Interviewer: How does an antibody grip a largely helical surface where leucines, isoleucines and a tryptophan lie among polar side chains? That is the problem posed by this Gcp-like domain-containing protein from Candidatus Woykebacteria.

The target sequence is: MKLLIDTREAKVAKITVFKDRKTIAEVVGTSPLITIEKALNKLKLKLTDLDEIDYEKGPGSFTGLKVGAAISNTLNWLLKGKNKFEEPTYE

The starting antibody Fv is: VH: QVQLQESGGGLVNLGGSMTLSCVASGFDTVEFIDSWVRQTPEKTLELVAAIYDPLGVIYYPDTLKGRVTISRDNAKKTLYLQMSSLNFEDTALYYCARLKIQNLNFAYWGQGTTVTVSS VL: DIELTQSPPSLPVSLGDQVSISCRSSQSLVRDNGDTSLHWYLQKPGQSPKLVIYKASNRASGVPDRFSGSGSGTDFTLKISRVAAEDLGLYFCSQLTKDQLTFGSGTKLEIK

In silico complex, binder last:
């Protein structure tokens, strides 16, 4: 599953979630972080259920694009550092 | 008026376990990642664990995976660090600290609680 | 892993001196959005660290204008134009651009 952060328009955050290239949720708000939380809660997903987090790169608001990029990068860092709960393989 | 107050430090036996607590006051967590950072006797700073509770994401450094658990009780506004299989390298001053999610800078730090591992 | 090497490890000064503290990264710290994730902290004696400079060159709230940060890519400098007594302590840089959040080795600013 993929989450796309669209902050190209100032003070607008559009969050889209895709499964197999198909839109399964789209939520609009003013705060990107709150809107991401709403989108994931609507689908009963955690961030760790996502395979990819990306952001819209433009054209658009300079401040909005910077915010979207920063949040995308931070969430990708958090996902890379997540401990995976792997069931032990017993012999 | 943000305040972070750690507790639960002290003397612990080699191979033992310990739980640290951090009570936060004065603000909402949506813009901050909660973390534990330790300072060794040599003054080296190390990230121990981080949690971004609104999205349910937890980060551990590779060197500490399997021995530490970070958790949060939102009703008590309390962050926890559980550590197990303690060794001498875990002797440090432990801070709770808040990382601003957009810039990834530590904006707020507590006063620290000392953990001393002895034989 | 990205290593941050600070120099010098100890810097004896007189009050009023101009000083520079270096932080060198083993890899570029420029993020995809062009921002630099290099931050500076001061830990005064007996206190917790406090943010001084964020994103290489931006002063944190309440930080005097005698502090400045510069640099890009792998080489970063914190300058203090007129050292005051309240500037003494242990300075750390930090970074997060890839997989790990790491701190520099530290520079102690102290009276000679």
């Amino acid at each position: 599953m993929k989450l796309l952060i669209d902050t190209r328009e100032a003070k607008v955050a559009k969050i889209t979630v895709f499964k197999d290239r198909k839109t399964i949720a789209e939520v609009v708000g003013t705060s990107p972080l709150i809107t991401i939380e709403k989108a994931l809660n609507k689908l009963k997903l955690k961030l760790t259920d996502l395979d990819e987090i990306d952001y819209e790169k433009g054209p658009g608001s300079f401040t909005g694009l910077k915010v979207g990029a920063a949040i995308s990068n931070t969430l990708n860092w958090l996902l890379k550092g997540k401990n995976k709960f792997e069931e032990p393989t017993y012999e | 008026q943000v305040q972070l107050q750690e507790s639960g430090g002290g003397l612990v036996n080699l191979g033992g376990s310990m739980t640290l607590s951090c009570v936060a006051s004065g603000f909402d967590t949506v813009e901050f990642i909660d973390s534990w950072v330790r300072q060794t006797p040599e003054k080296t700073l190390e990230l121990v664990a981080a949690i971004y509770d609104p999205l349910g994401v937890i980060y551990y450094p590779d060197t500490l995976k399997g021995r530490v658990t970070i958790s949060r009780d939102n009703a008590k506004k309390t962050l926890y660090l559980q550590m197990s299989s303690l060794n001498f390298e875990d002797t440090a001053l432990y801070y709770c600290a808040r990382l601003k999610i957009q810039n990834l800078n530590f904006a707020y730090w507590g006063q620290g609680t000392t953990v001393t591992v002895s034989s | 892993d990205i290593e941050l090497t600070q120099s010098p490890p100890s810097l004896p000064v007189s009050l009023g001196d101009q000083v520079s503290i270096s932080c060198r990264s083993s890899q570029s710290l420029v993020r995809d959005n062009g921002d630099t994730s290099l931050h500076w902290y001061l830990q005064k004696p007996g206190q917790s660290p406090k943010l001084v400079i964020y994103k290489a060159s931006n002063r944190a709230s309440g930080v005097p204008d005698r502090f400045s940060g510069s640099g890009s890519g792998t080489d970063f400098t914190l300058k203090i134009s007129r050292v005051a007594a309240e500037d003494l302590g242990l300075y750390f840089c930090s970074q997060l651009t890839k997989d790990q959040l790491t701190f520099g080795s530290g520079t102690k600013l102290e009276i000679k």

Designer: Burying hydrocarbon is favorable, but burying a polar group without a partner is costly. Initially, VH covers the target's Leu33, Leu47, Thr74 and Leu78, and both chains meet its Trp77. Numbering runs sequentially along each chain, not by an antibody scheme. All structures and binding changes here are computed, not measured.

Interviewer: What happens with VH Y52P and Q102N?

Designer: The design underperforms the start in silico. VH Tyr52 originally rests against the target's Leu33 and Leu78, while VH Gln102 grazes its Val67 and Ala70. The variant has no reliable pose. Proline may distort CDR-H2, but the two effects can't be separated.

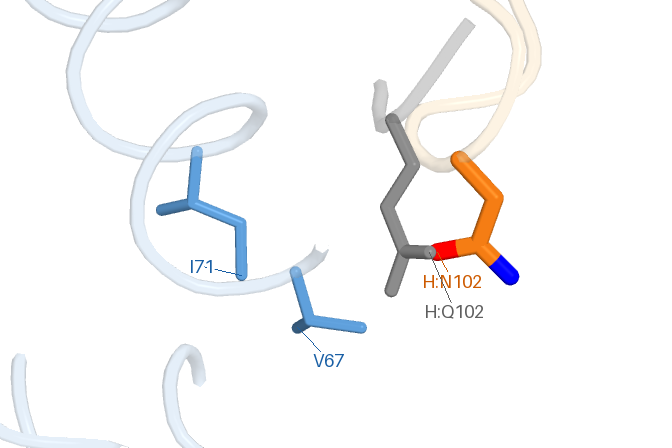
VH Q102N is overlaid on the earlier pose near target Val67 and Ile71, with the old side chain gray, the new one orange and target residues blue. These views use one predicted model apiece and draw its polar contacts as dashes; the description keeps to bonds found in a majority of the models.

Interviewer: And VH I33M with I101Q?

Designer: Computed binding goes down, and the model cannot place the antibody with confidence. At the start, VH Ile33 touches target Leu78, and VH Ile101 sits against target Leu33 and Thr74, its backbone hydrogen-bonding to the threonine. A polar amide may suit that greasy spot poorly, though methionine could also contribute.

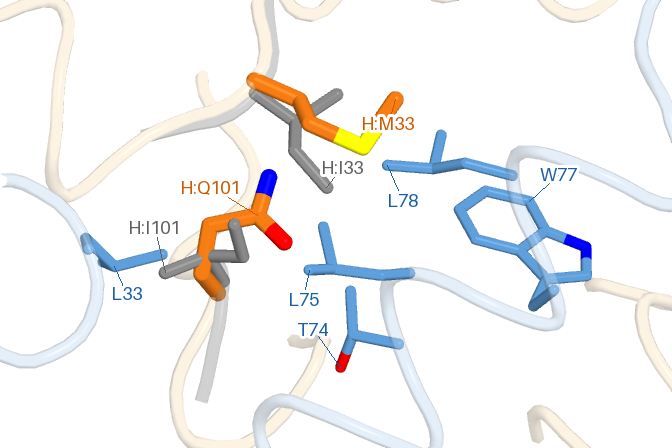
VH I101Q and I33M are overlaid on the earlier pose beside target Leu33, Thr74 and Leu78.

Interviewer: How about VH L55M and VL L96M?

Designer: Predicted binding is about the same. VH Met55 keeps leucine's contacts with target Ile36, Leu47 and Leu75 but drops Glu37, and VL Met96 still meets target Trp77. These similar hydrophobic side chains seem to do similar work, and the start remains the best design so far.

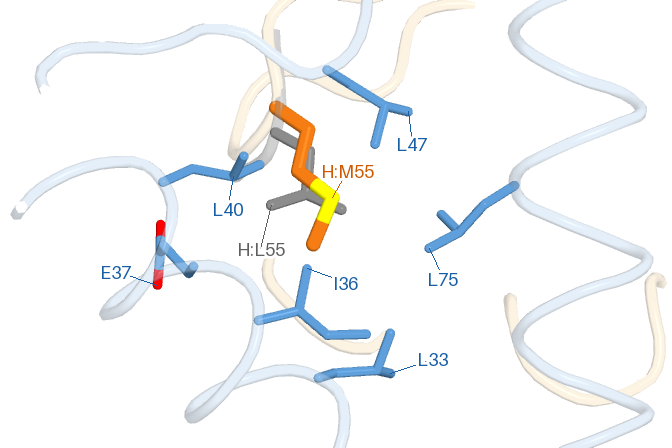
VH L55M is shown among target Ile36, Glu37, Leu47 and Leu75.

Interviewer: What does VL K98P do in CDR-L3?

Designer: The modelled interaction holds level. Lysine only brushes target Trp77, and proline only brushes it and the target's Asn76 and Lys80. VL Asp99 loses its backbone hydrogen bond to Trp77 with no evident cost. The edit isn't kept.

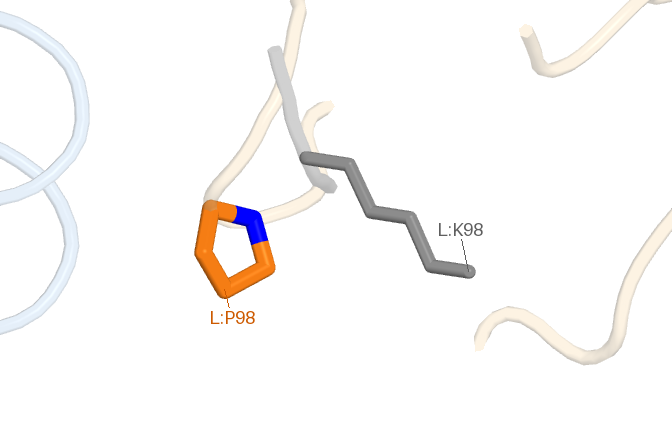
VL K98P is shown with no target residue close enough to draw.

Interviewer: And VL D32E in CDR-L1?

Designer: Computed binding hardly moves, so this is left behind too. Aspartate skims target Tyr55, and the longer glutamate finds no lasting partner, although VL Asp99 now touches target Lys80. The position appears peripheral.

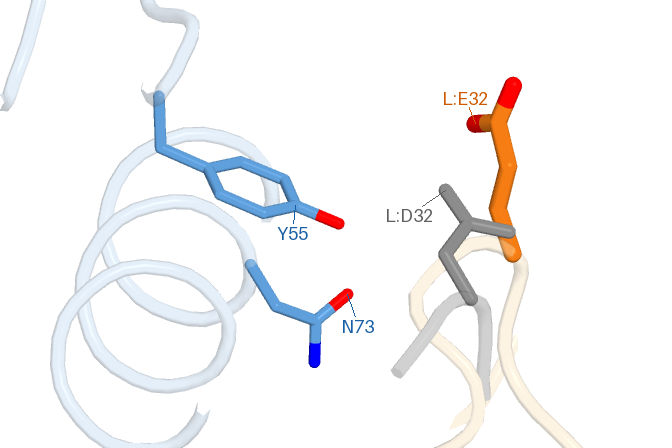
VL D32E is shown near target Tyr55 and Asn73.

Interviewer: What about VH Y52M with Y59I?

Designer: The design performs about like the start in silico and isn't adopted. VH Met52 adds target Thr74 and Leu75 to tyrosine's contacts, while VH Ile59 keeps target Trp77 and exchanges Gly81 for Leu78. The pose shifts, and VH Glu31 hydrogen-bonds to target Ser31, but VH Ile33 leaves target Leu78 and VH Leu104 leaves Trp77. Gains and losses may cancel.

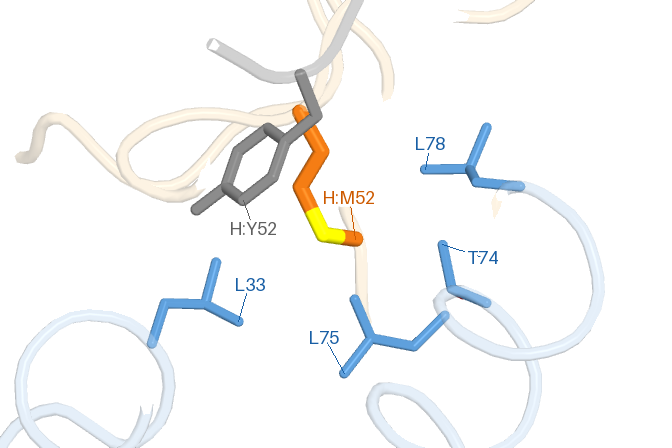
VH Y52M is shown beside target Leu33, Thr74, Leu75 and Leu78.

Interviewer: How does VH Q102L fare in CDR-H3?

Designer: It is predicted to bind far better and becomes the best design so far. Glutamine scarcely reaches target Val67 and Ala70, whereas leucine settles against target Ile71. Covering that nonpolar patch with hydrocarbon probably costs less than stripping water from an amide. The gain comes even though VH Leu104 and VL Asp99 lose their contacts with target Trp77.

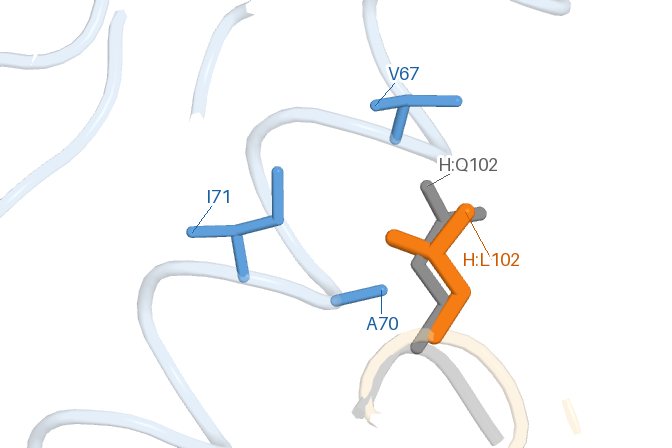
VH Q102L is shown beside target Val67, Ala70 and Ile71.

Interviewer: On that background, what about VH Y52F, L55F and L104Y with VL R31S?

Designer: The modelled interaction gets weaker. VH Phe52 adds target Leu75, and VH Phe55 trades that residue for target Leu33 and Leu40. VH Tyr104 leaves target Thr74 to hydrogen-bond with the target's Ala70 backbone, and VL Ser31 gives up arginine's contact with target Asn73. Meanwhile, VH Leu99 loses target Trp77, and VH Ile101 loses target Leu33 and its bond to Thr74. The new rings may displace useful neighbors, but no single edit can be blamed.

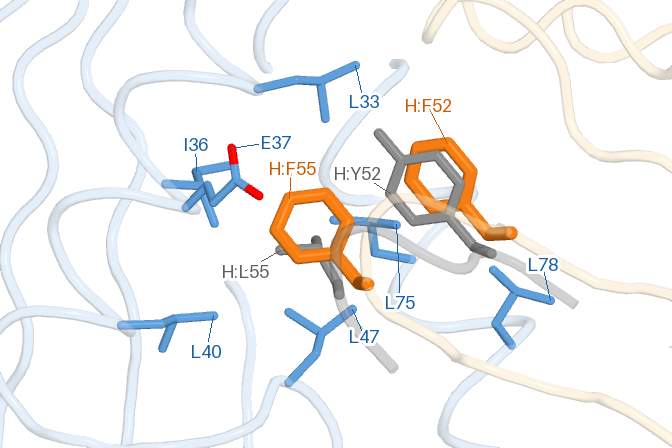
VH L55F and Y52F are shown among target Leu33, Ile36, Leu40, Leu47 and Leu78.

Interviewer: And VH I101R alone?

Designer: It is far less likely to bind, by the model. Isoleucine's fit against target Leu33 and Thr74 gives way to no dependable pose. A long, charged side chain is presumably hard to bury there.

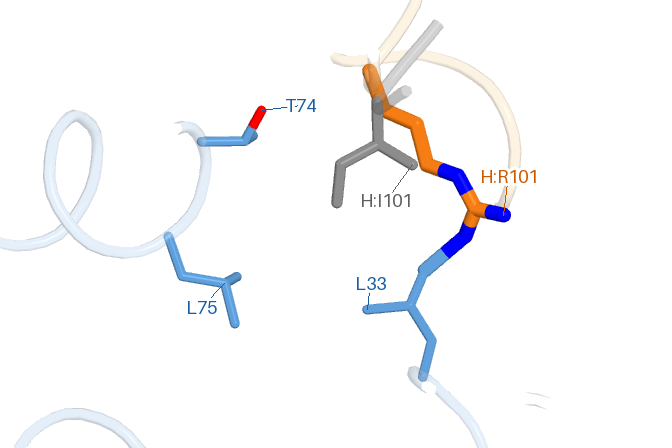
VH I101R is shown near target Leu33, Thr74 and Leu75.

Interviewer: What follows from VH A50M, Y52L, I101F and L104Q?

Designer: Computed binding goes down sharply. Locally, things look reasonable: VH Met50 reaches target Trp77, which alanine only skims, and VH Leu52 adds target Leu75. VH Phe101 retains target Leu33 and Thr74, though without the backbone bond, and VH Gln104 hydrogen-bonds to Thr74. But the pose moves, and VH Leu47, Tyr59 and Leu99 all lose Trp77. Disturbing the tryptophan's surroundings is a plausible cause.

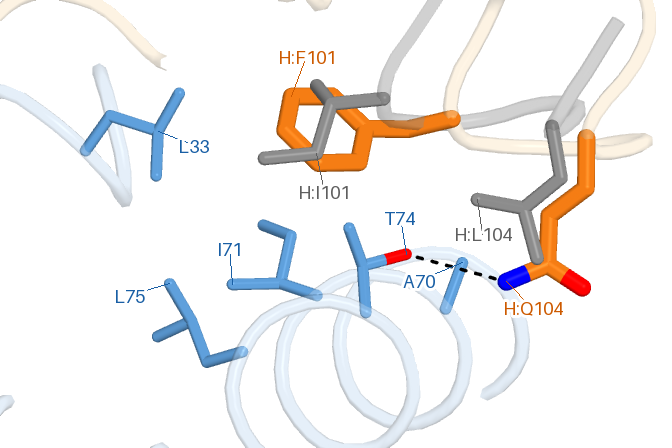
VH I101F and L104Q are shown near target Leu33, Ala70, Ile71 and Thr74.

Interviewer: How about VH L99S with VL D32L?

Designer: This underperforms the best design so far in silico. VH Leu99 lies against target Trp77, while serine makes no stable contact. VL Leu32 merely brushes target Tyr55, much as aspartate does. Uncovering the tryptophan seems the likelier cost, though neither edit appears alone.

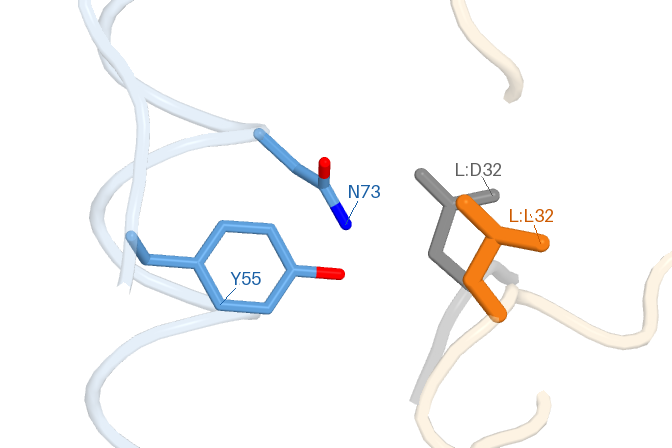
VL D32L is shown near target Tyr55 and Asn73.

Interviewer: And VH E31P, P54M, I101L and L102E?

Designer: The design is predicted to bind far worse, and no trustworthy pose emerges. Beforehand, VH Glu31 and Pro54 only graze the target, at Leu33 and Glu37 respectively, while VH Ile101 covers target Leu33 and Thr74 and VH Leu102 covers target Ile71. Charging that last contact is an obvious suspect, but the other edits may matter too.

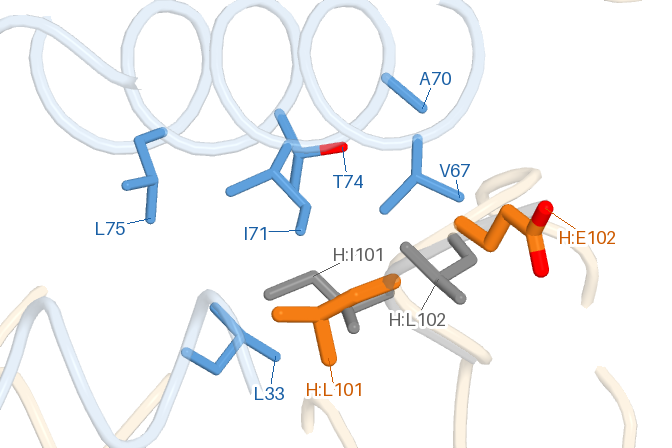
VH I101L and L102E are shown near target Leu33, Val67, Ile71 and Thr74.

Interviewer: What do VH I58N and L104H do?

Designer: The modelled interaction gets stronger, and both are carried forward. VH Asn58 gives up isoleucine's contact with target Phe85 and lightly touches the target's Leu78 and Lys82. Where leucine simply leans on target Thr74, VH His104 hydrogen-bonds to it and to the target's Ala70 backbone, also contacting Asn73. VL Lys98 gains a backbone hydrogen bond with target Trp77. Histidine may help by satisfying both polar partners, whereas tyrosine and glutamine each bond to just one, but its effect isn't isolated.

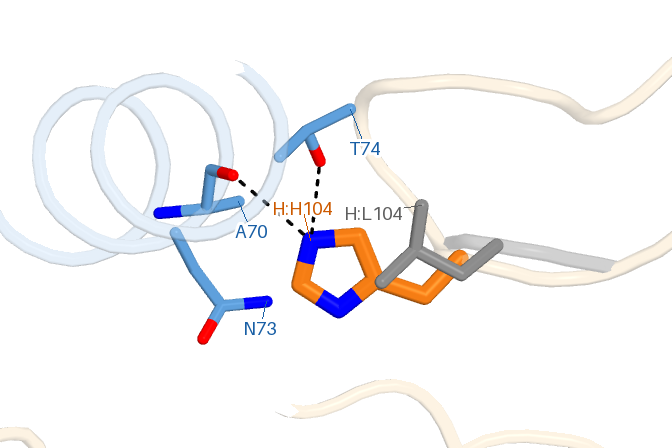
VH L104H is shown beside target Ala70, Asn73 and Thr74.

Interviewer: What about VH I33V with VL K98P?

Designer: Computed binding goes up, giving a new best design so far. The smaller VH Val33 still touches target Leu78. VL Pro98 loses lysine's backbone bond to target Asn73 but still rests on it and keeps the backbone bond with Trp77. The contacts don't explain the gain. Proline makes no difference in the starting antibody, so it may steady a loop that now engages the target, or valine may be responsible.

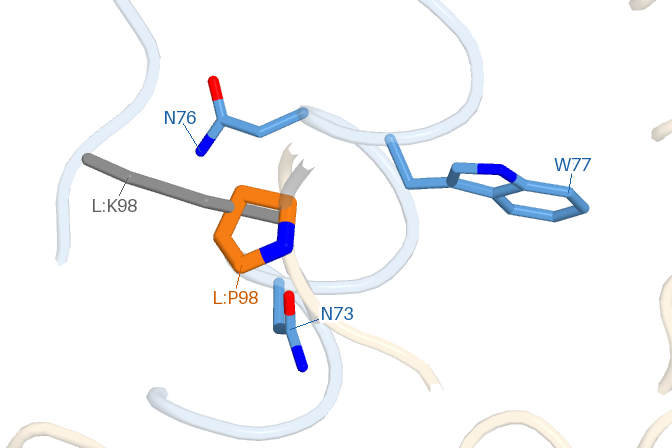
VL K98P is shown near target Asn73, Asn76 and Trp77.

Interviewer: And VH P54L and Y59H with VL L96F and D99H?

Designer: The design outperforms the best so far in silico, and all these edits stay. VH Leu54 lies against target Leu33 and Glu37, where proline hardly reaches. VH His59 keeps tyrosine's contacts and adds hydrogen bonds to target Trp77, including its backbone. VL Phe96 extends from Trp77 onto target Asn73 and Thr74, and VH Ala50 now meets Trp77 too. VL His99 forfeits aspartate's salt bridge with target Lys80. Enclosing the tryptophan more fully may outweigh that loss, though the credit belongs to the set.

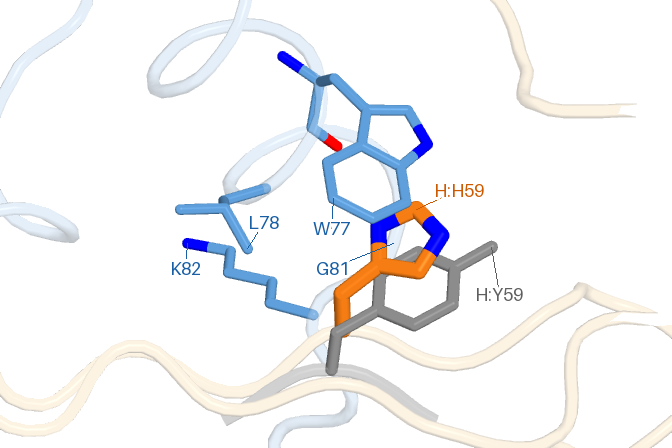
VH Y59H is shown beside target Trp77, Leu78, Gly81 and Lys82.

Interviewer: How do VH Y52I and L102S fare with VL F96Y and P98G?

Designer: That design is less likely to bind, by the model. VH Ile52 loses target Leu75, and VH Ser102 abandons target Val67 and Ile71. VL Tyr96 keeps target Trp77 and hydrogen-bonds to the target's Asn73 backbone but loses Thr74, while VL Gly98 slips off Asn73. VH His59 also loses a bond to Trp77. Reduced nonpolar coverage probably outweighs the new polar contacts.

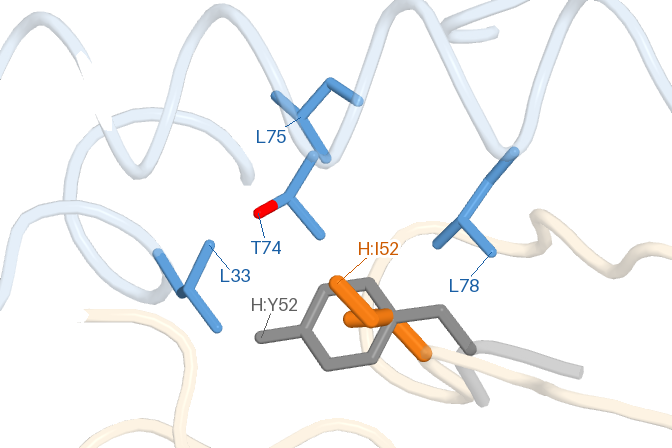
VH Y52I is shown near target Leu33, Thr74, Leu75 and Leu78.

Interviewer: Which design is best overall?

Designer: The one carrying VH I33V, P54L, I58N, Y59H, Q102L and L104H with VL L96F, K98P and D99H. It is predicted to bind far better than the start, with a confidently modelled interface.

Its sequence is: VH: QVQLQESGGGLVNLGGSMTLSCVASGFDTVEFVDSWVRQTPEKTLELVAAIYDLLGVNHYPDTLKGRVTISRDNAKKTLYLQMSSLNFEDTALYYCARLKILNHNFAYWGQGTTVTVSS VL: DIELTQSPPSLPVSLGDQVSISCRSSQSLVRDNGDTSLHWYLQKPGQSPKLVIYKASNRASGVPDRFSGSGSGTDFTLKISRVAAEDLGLYFCSQFTPHQLTFGSGTKLEIK

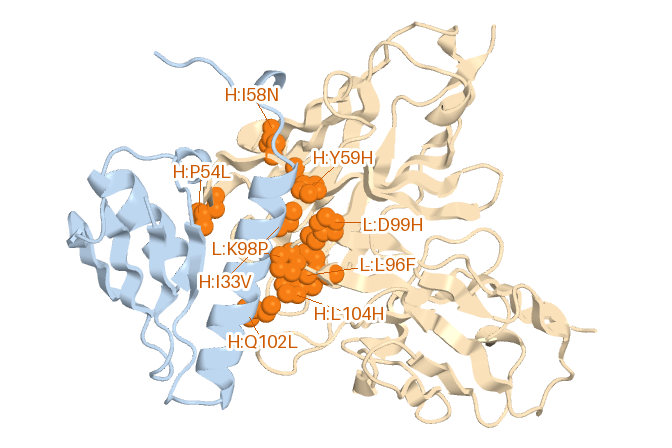
The final complex is shown with the target pale blue, the binder pale orange and side chains that differ from the start as orange spheres.

Interviewer: So what does this target want from a binder?

Designer: The predictions favor hydrophobic coverage with well-placed hydrogen bonds. The clearest evidence is for leucine at VH 102, over the target's Val67 and Ile71. Beside it, they favor isoleucine at VH 101, while VH Tyr52, Leu54, Leu55 and Val57 cover the patch around target Leu33, Leu47, Leu75 and Leu78.

Target Trp77 is best surrounded, here by VH Leu47, Ala50 and Leu99 and VL Phe96 and Leu101. Histidines at VH 59 and 104 supply hydrogen bonds to Trp77 and to target Ala70 and Thr74, although both arrive with other edits.

The predictions argue against charged or small polar side chains at VH 101 and 102, and against bulk that pushes neighbors off the tryptophan. New contacts tend to disappoint when they come at the expense of that hydrophobic core.